# Nanobody variants against the enamine deaminase RidA

The target was RidA, an enamine deaminase from Pseudomonadota. The modelled site was a patch of helices and loops, with several aspartates around a few small hydrophobic side chains and a histidine.

Target sequence: MTDIKRFDTDLRMSQAVVHAQTVYLAGQCGTAHAPIDVQTREALAKVDHHLAAVGSDKTWLLTVTIWLVSIVDYDAVNTVWDAWMPPGAAPARSCGEVQIGGDGYDIEIICTAALP

Starting nanobody (VHH): EVQLLESGGGEVQPGGSLRLSCAASGFILSENRVSWYRQAPGKQREWVSTITDAGRLAYAESVKGRFTISRDNAKNTLYLQMSSLRAEDTAVYYCAKRGIVRTPTGRRSYFYYWGQGTLVTVKP

All structures and binding changes here came from computation, not experiment. Residues are numbered sequentially along each chain, without an antibody numbering scheme.

In the starting model, the binder's framework Trp47 lay against target Ala34, Pro35 and Val38, while CDR2 residues Thr52, Arg56 and Ala58 gathered around target His33. In CDR3, Ile100 and Arg108 met target Val72, and Tyr110 covered target Ile36, Asp73 and Ala76. Binder Arg33, Arg56, Arg98 and Arg107 formed salt bridges with target Asp106, Asp103, Asp73 and Asp75, respectively. Each design was made from and compared with the parent, meaning the best design so far.

## Design 1

T50S + I100L + R108M was predicted to be very harmful. In the parent, CDR2 Thr50 grazed target His33 and Pro35, while CDR3 Ile100 and Arg108 rested against target Val72. The variant could not be placed reliably, so its contacts were unknown, and the loss could not be assigned to any single mutation.

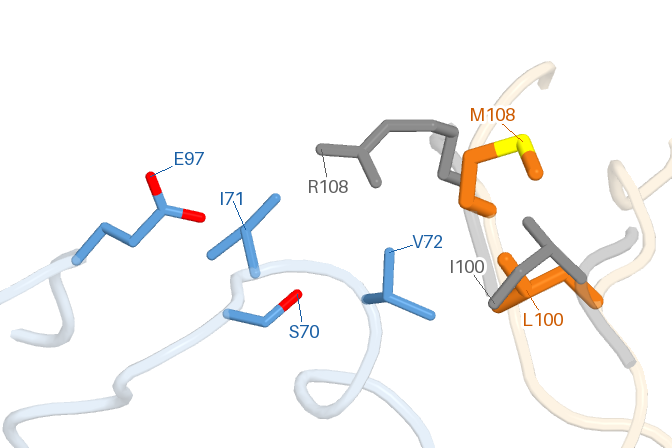
R108M and I100L, with old side chains in gray and new ones in orange, near target Ser70, Ile71, Val72 and Glu97 in blue. Here and below, any dashes link polar atoms that lie close in one sampled model; the description keeps to bonds found in a majority of the models.

## Design 2

With R33H + R56Y + R107V, the nanobody was expected to be a far weaker binder. These arginines, one from each CDR, had paired with target Asp106, Asp103 and Asp75. No dependable complex emerged, but removing so much positive charge opposite an acidic surface was a plausible cause.

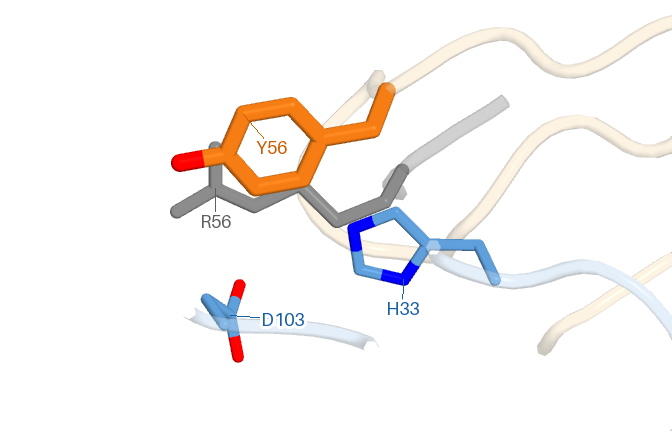
R56Y beside target His33 and Asp103.

## Design 3

R107K + R108Q + Y112F, all in CDR3, gave a much weaker predicted binder. Arg107 had contacted target Tyr74 and Asp75, Arg108 had met target Val72, and Tyr112 had skimmed target Pro35. The mutations shortened one cation, neutralized another and removed a hydroxyl. Without a trustworthy bound model, it was unclear which of these mattered.

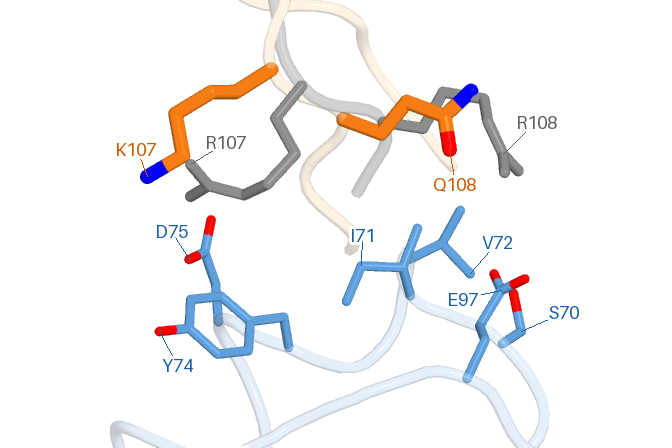
R108Q and R107K near target Val72, Tyr74 and Asp75.

## Design 4

The CDR2 pair R56G + A58N was predicted to do considerable harm. Both original residues lay against target His33, and Arg56 also reached target Asp103. Glycine has no side chain for either job, and asparagine may have crowded the histidine, although the variant's position was too uncertain to confirm this.

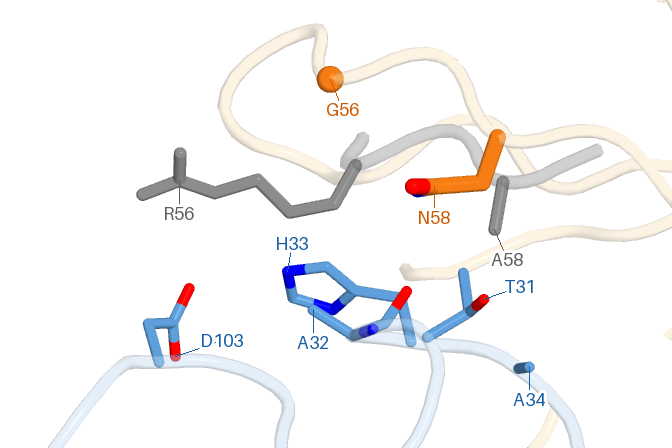
A58N and R56G with target Thr31 to Ala34 and Asp103.

## Design 5

R98G + R107T was expected to weaken binding. These CDR3 arginines had formed salt bridges with target Asp73 and Asp75, which neither replacement could reproduce. Lost charge or a more flexible loop might have been responsible, but the variant had no well-defined placement and the mutations were not separated.

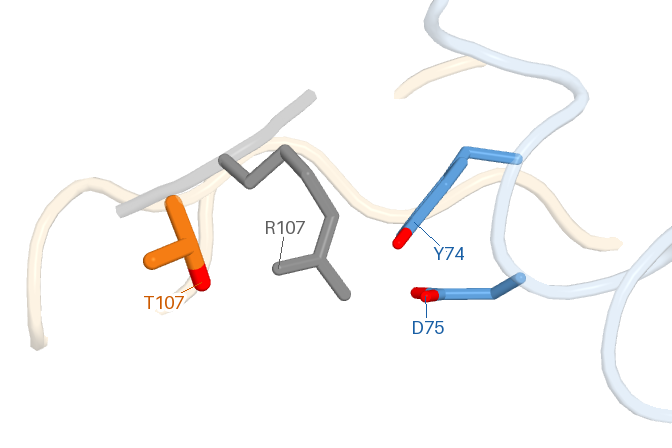
R107T near target Tyr74 and Asp75, with the variant laid onto the parent's pose.

## Design 6

On its own, R56K was predicted to be probably harmful. Binder Arg56 had lain along target His33 and paired with target Asp103. Lysine keeps the charge but lacks arginine's reach and flat guanidinium group, which may have mattered in this parent. The model was too uncertain to show where the lysine went.

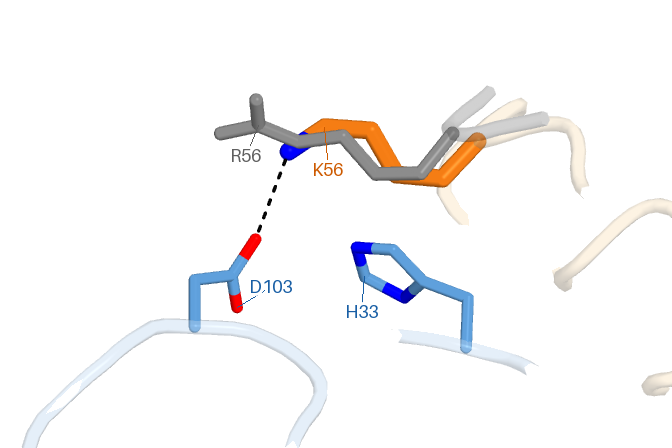
R56K beside target His33 and Asp103.

## Design 7

A far weaker binder was expected from T50R + T52D. In CDR2, Thr50 had sat at the edge of target His33 and Pro35, with Thr52 directly against the histidine. A long cation and a carboxylate may have fitted poorly where small neutral residues had been, though no reliable complex was available to check.

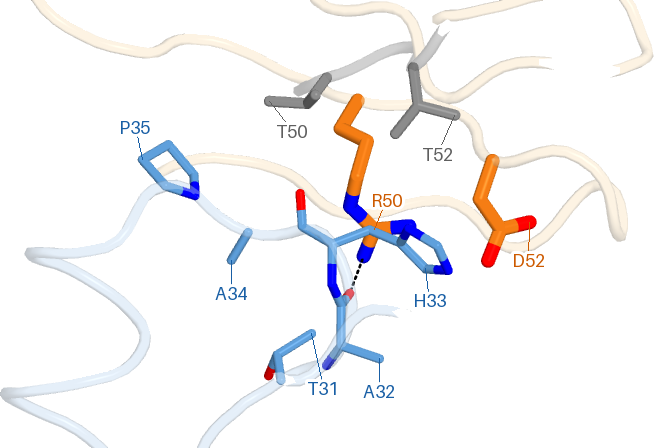
T50R and T52D along the target loop from Thr31 to Pro35.

## Design 8

R56K + R108Y + Y110H was expected to make a far stronger binder, and it replaced the starting design as the parent. In CDR2, Lys56 kept the contact with target His33 and the salt bridge to target Asp103. In CDR3, Tyr108 took over against target Val72, while the smaller His110 retained target Ala76 but gave up Ile36 and Asp73. Elsewhere, binder Arg33 gained a hydrogen bond to the backbone of target Ala34, binder Tyr112 gained one to target Asp37, and binder Arg107 lost its salt bridge to target Asp75.

An aromatic ring may suit a valine better than a charged side chain does. Since R56K alone had looked probably harmful, the CDR3 mutations were the likelier source of the gain, but neither was isolated.

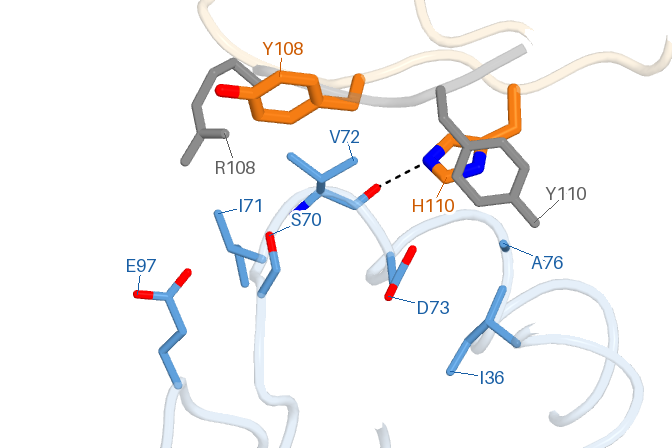
Y110H and R108Y near target Ile36, Val72, Asp73 and Ala76.

## Design 9

A58M was predicted to be very harmful. The methyl group of this CDR2 alanine had sat against target His33, and with methionine the nanobody no longer settled into a convincing position. The simplest inference was a lack of room, consistent with the result for the pair that included A58N.

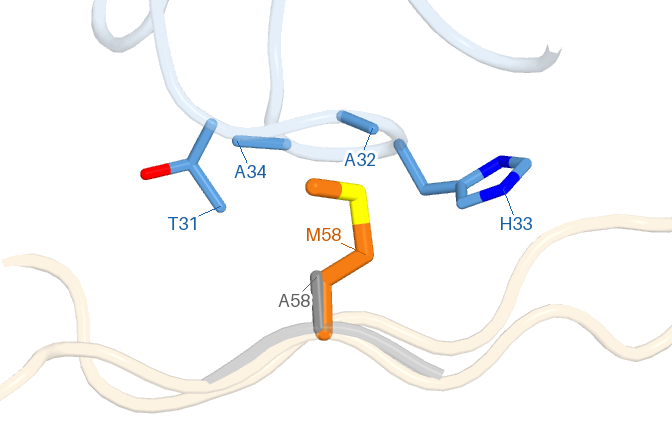
A58M near target Thr31 to Ala34, with the variant laid onto the parent's pose.

## Design 10

The T50V variant was expected to be a weaker binder. CDR2 Thr50 had only brushed target His33 and Pro35, whereas valine made fuller contact with the histidine, so the contacts did not explain the loss. The side chains are similar in size, which suggested a role for the threonine's polarity.

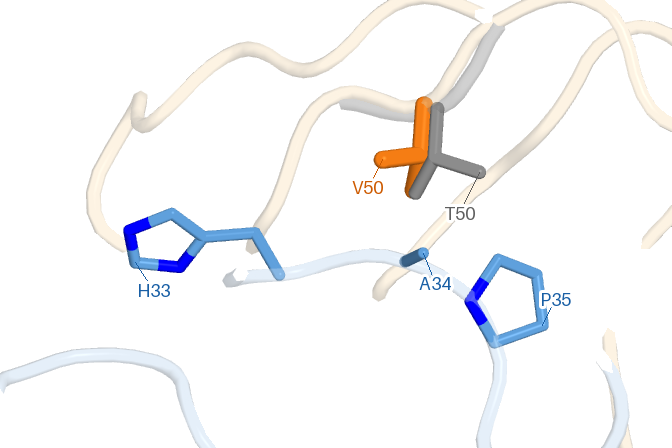
T50V beside target His33, Ala34 and Pro35.

## Design 11

R33F + Y59N + I100F was predicted to weaken binding greatly. In CDR1, Arg33 had hydrogen-bonded to the backbone of target His33 and Ala34 and paired with target Asp106, whereas phenylalanine simply leaned on target Pro35. In CDR2, Asn59 lost the tyrosine's faint contact with target Thr31, and in CDR3, Phe100 stayed on target Val72.

Binder His110 picked up target Ile36 and a hydrogen bond to target Asp73, but binder Arg98 and Tyr112 lost their polar links to target Asp73 and Asp37. Losing the Arg33 network was the most obvious suspect, though the other mutations could have contributed.

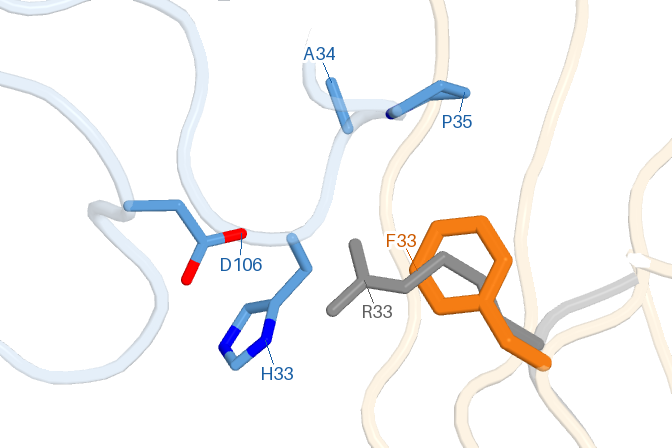
R33F with target His33, Ala34, Pro35 and Asp106.

## Design 12

K56T left a much weaker predicted binder. Threonine still touched target His33 but could not replace the lysine's salt bridge to target Asp103, and binder Arg33 also lost its bridge to target Asp106. New contacts from binder Arg107 to target Asp75 and binder His110 to target Asp73 apparently did not compensate. This CDR2 position seemed to need a long, positive side chain.

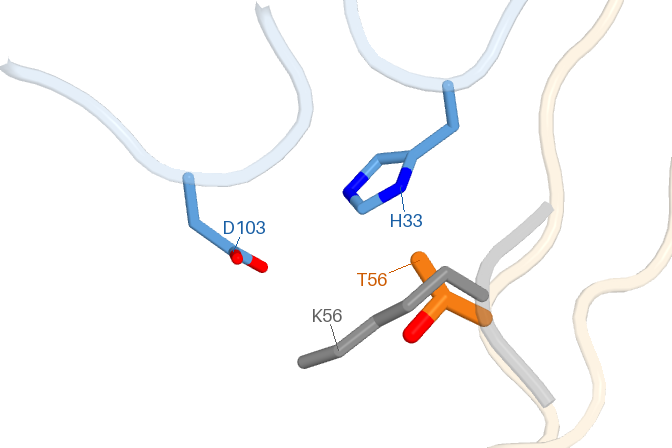
K56T beside target His33 and Asp103.

## Design 13

P104E + S109I was predicted to be helpful, and both mutations were carried forward. Neither CDR3 position held a persistent target contact in the parent or the variant. Binder Arg107 regained its salt bridge to target Asp75 and binder His110 settled against target Asp73, while binder Arg33 lost its bridge to target Asp106. The benefit may have come indirectly through loop shape, but the contacts gave no clear explanation.

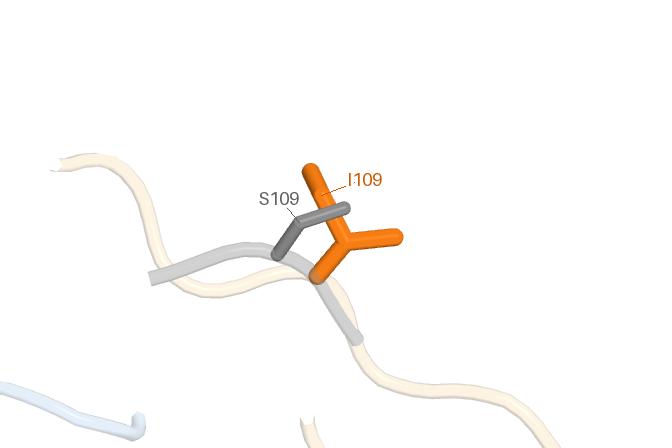
S109I, with no target residue close enough to be drawn.

## Design 14

Y59R was predicted to be harmless but brought no gain, so the parent was kept. Arginine, like tyrosine, only grazed target Thr31, suggesting that this CDR2 position was peripheral. Binder Arg33 recovered its salt bridge to target Asp106, and binder Arg98 switched from target Asp73 to Asp37, with no evident net effect.

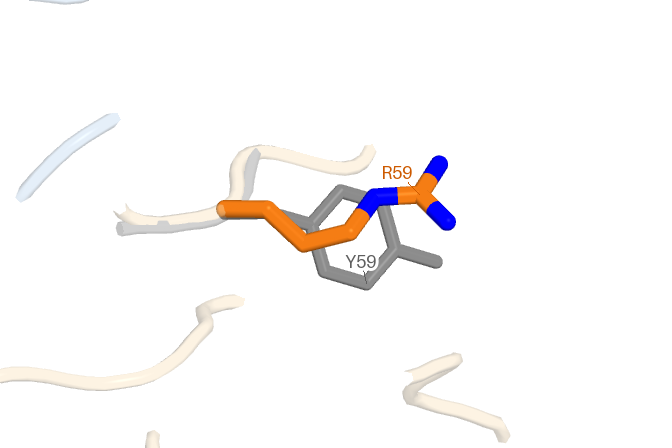
Y59R, with no target residue near enough to appear.

## Design 15

With T52V + Y59F + R107L, a weaker binder was expected. In CDR2, Val52 preserved the contact with target His33, while Phe59 lost the light touch on target Thr31. Binder Arg33 exchanged a hydrogen bond to the backbone of target His33 for a salt bridge to target Asp106. In CDR3, Arg107 had paired with target Asp75, but leucine made no lasting contact. That was a plausible cause, though not an isolated one.

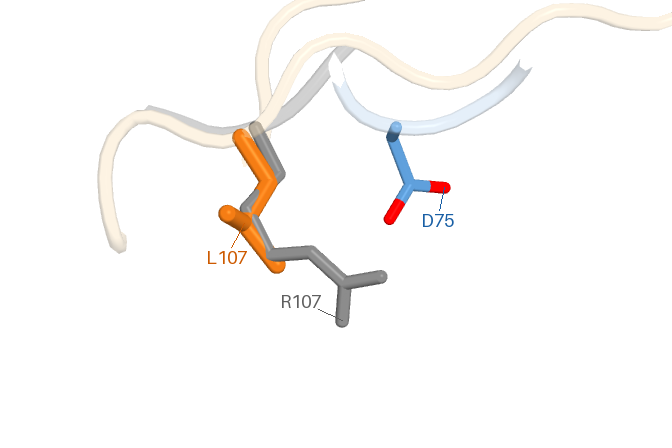
R107L near target Asp75.

## Design 16

R107Y alone was predicted to be harmful. The CDR3 arginine had lain against target Asp75 and formed a salt bridge with it, whereas tyrosine scarcely reached it. This single mutation supported the inference that a positive side chain suited the position, in keeping with the leucine variant.

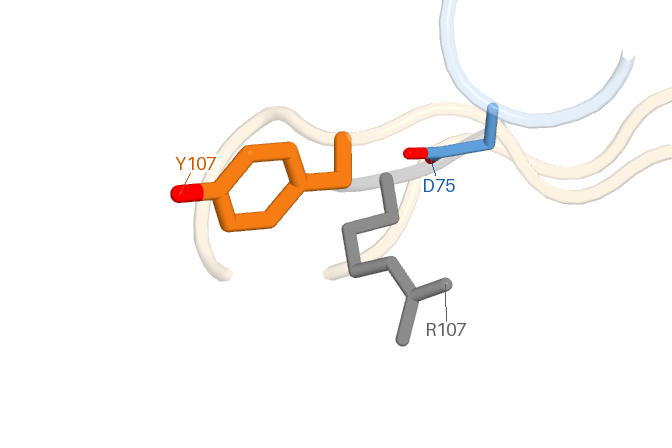
R107Y near target Asp75.

## Design 17

The charge reversal R98E was expected to give a stronger binder and was kept. CDR3 Arg98 had formed a salt bridge with target Asp73, and glutamate instead lay against target Pro35. Binder Arg33 also came to rest on that proline, losing its hydrogen bond to the backbone of target His33, and binder Tyr112 closed in on target Asp37.

Charge pairing with the target could not explain this result. The shorter, negative side chain may have eased crowding or repulsion near binder Arg33, allowing a closer fit around the proline.

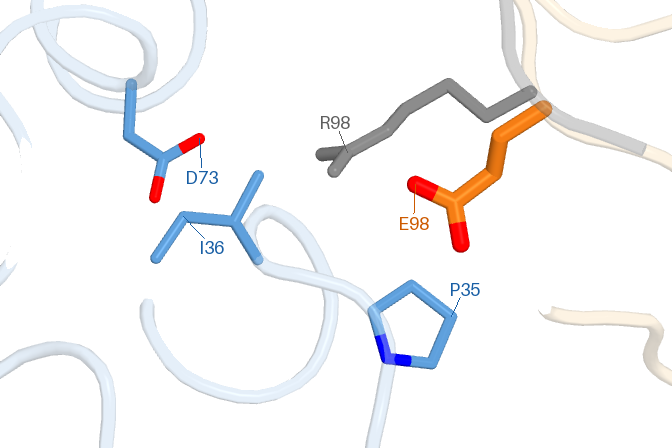
R98E with target Pro35, Ile36 and Asp73.

## The best design

Design 17 ranked highest and was expected to be a far stronger binder than the start. It carried R56K + R98E + P104E + Y110H + R108Y + S109I.

Final sequence: EVQLLESGGGEVQPGGSLRLSCAASGFILSENRVSWYRQAPGKQREWVSTITDAGKLAYAESVKGRFTISRDNAKNTLYLQMSSLRAEDTAVYYCAKEGIVRTETGRYIHFYYWGQGTLVTVKP

Its interface was modelled with confidence. Binder Arg33 and Arg107 formed salt bridges with target Asp106 and Asp75, and binder His110 and Tyr112 hydrogen-bonded to target Asp73 and Asp37. Binder Lys56 remained against target His33, although its salt bridge to target Asp103 was not evident in this model.

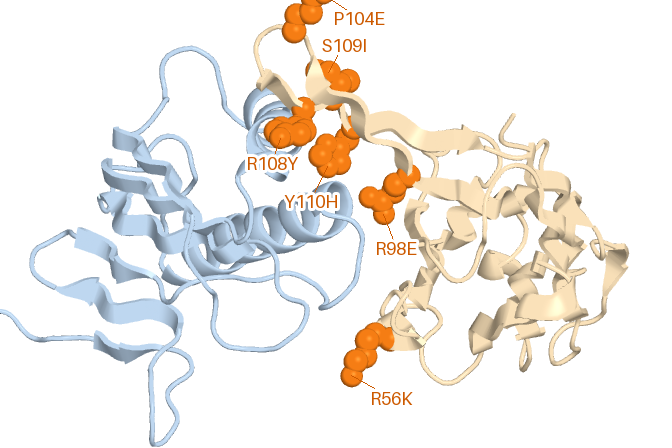
The final complex, with the target in pale blue, the binder in pale orange and side chains that differ from the start as orange spheres.

## What this target wants from a binder

The predictions favored long, positive side chains at particular binder positions: Arg33 facing target Asp106, Arg107 facing target Asp75, and Lys56 beside target His33 and near Asp103. Single mutations supported this at 56 and 107, while position 33 was changed only in combinations. Positive charge was not favored everywhere, since glutamate outranked arginine at binder position 98 despite the loss of a salt bridge.

Around target His33, the models preferred the binder's small Thr50, Thr52 and Ala58, with Trp47, which was never varied, covering target Thr31, Ala34, Pro35 and Val38. Target Val72 was met by the binder's aliphatic Ile100 and aromatic Tyr108, and target Asp73 and Ala76 by the compact, polar His110. Tyr108 and His110 were favored as part of a group, and the noncontacting Glu104 and Ile109 as a pair. Binder position 59 tolerated arginine.

The predictions argued against neutral replacements at binder positions 33, 56 and 107, bulk at 58, and charged residues introduced together at 50 and 52. At position 50, even exchanging the threonine's hydroxyl for a methyl group was predicted to weaken binding.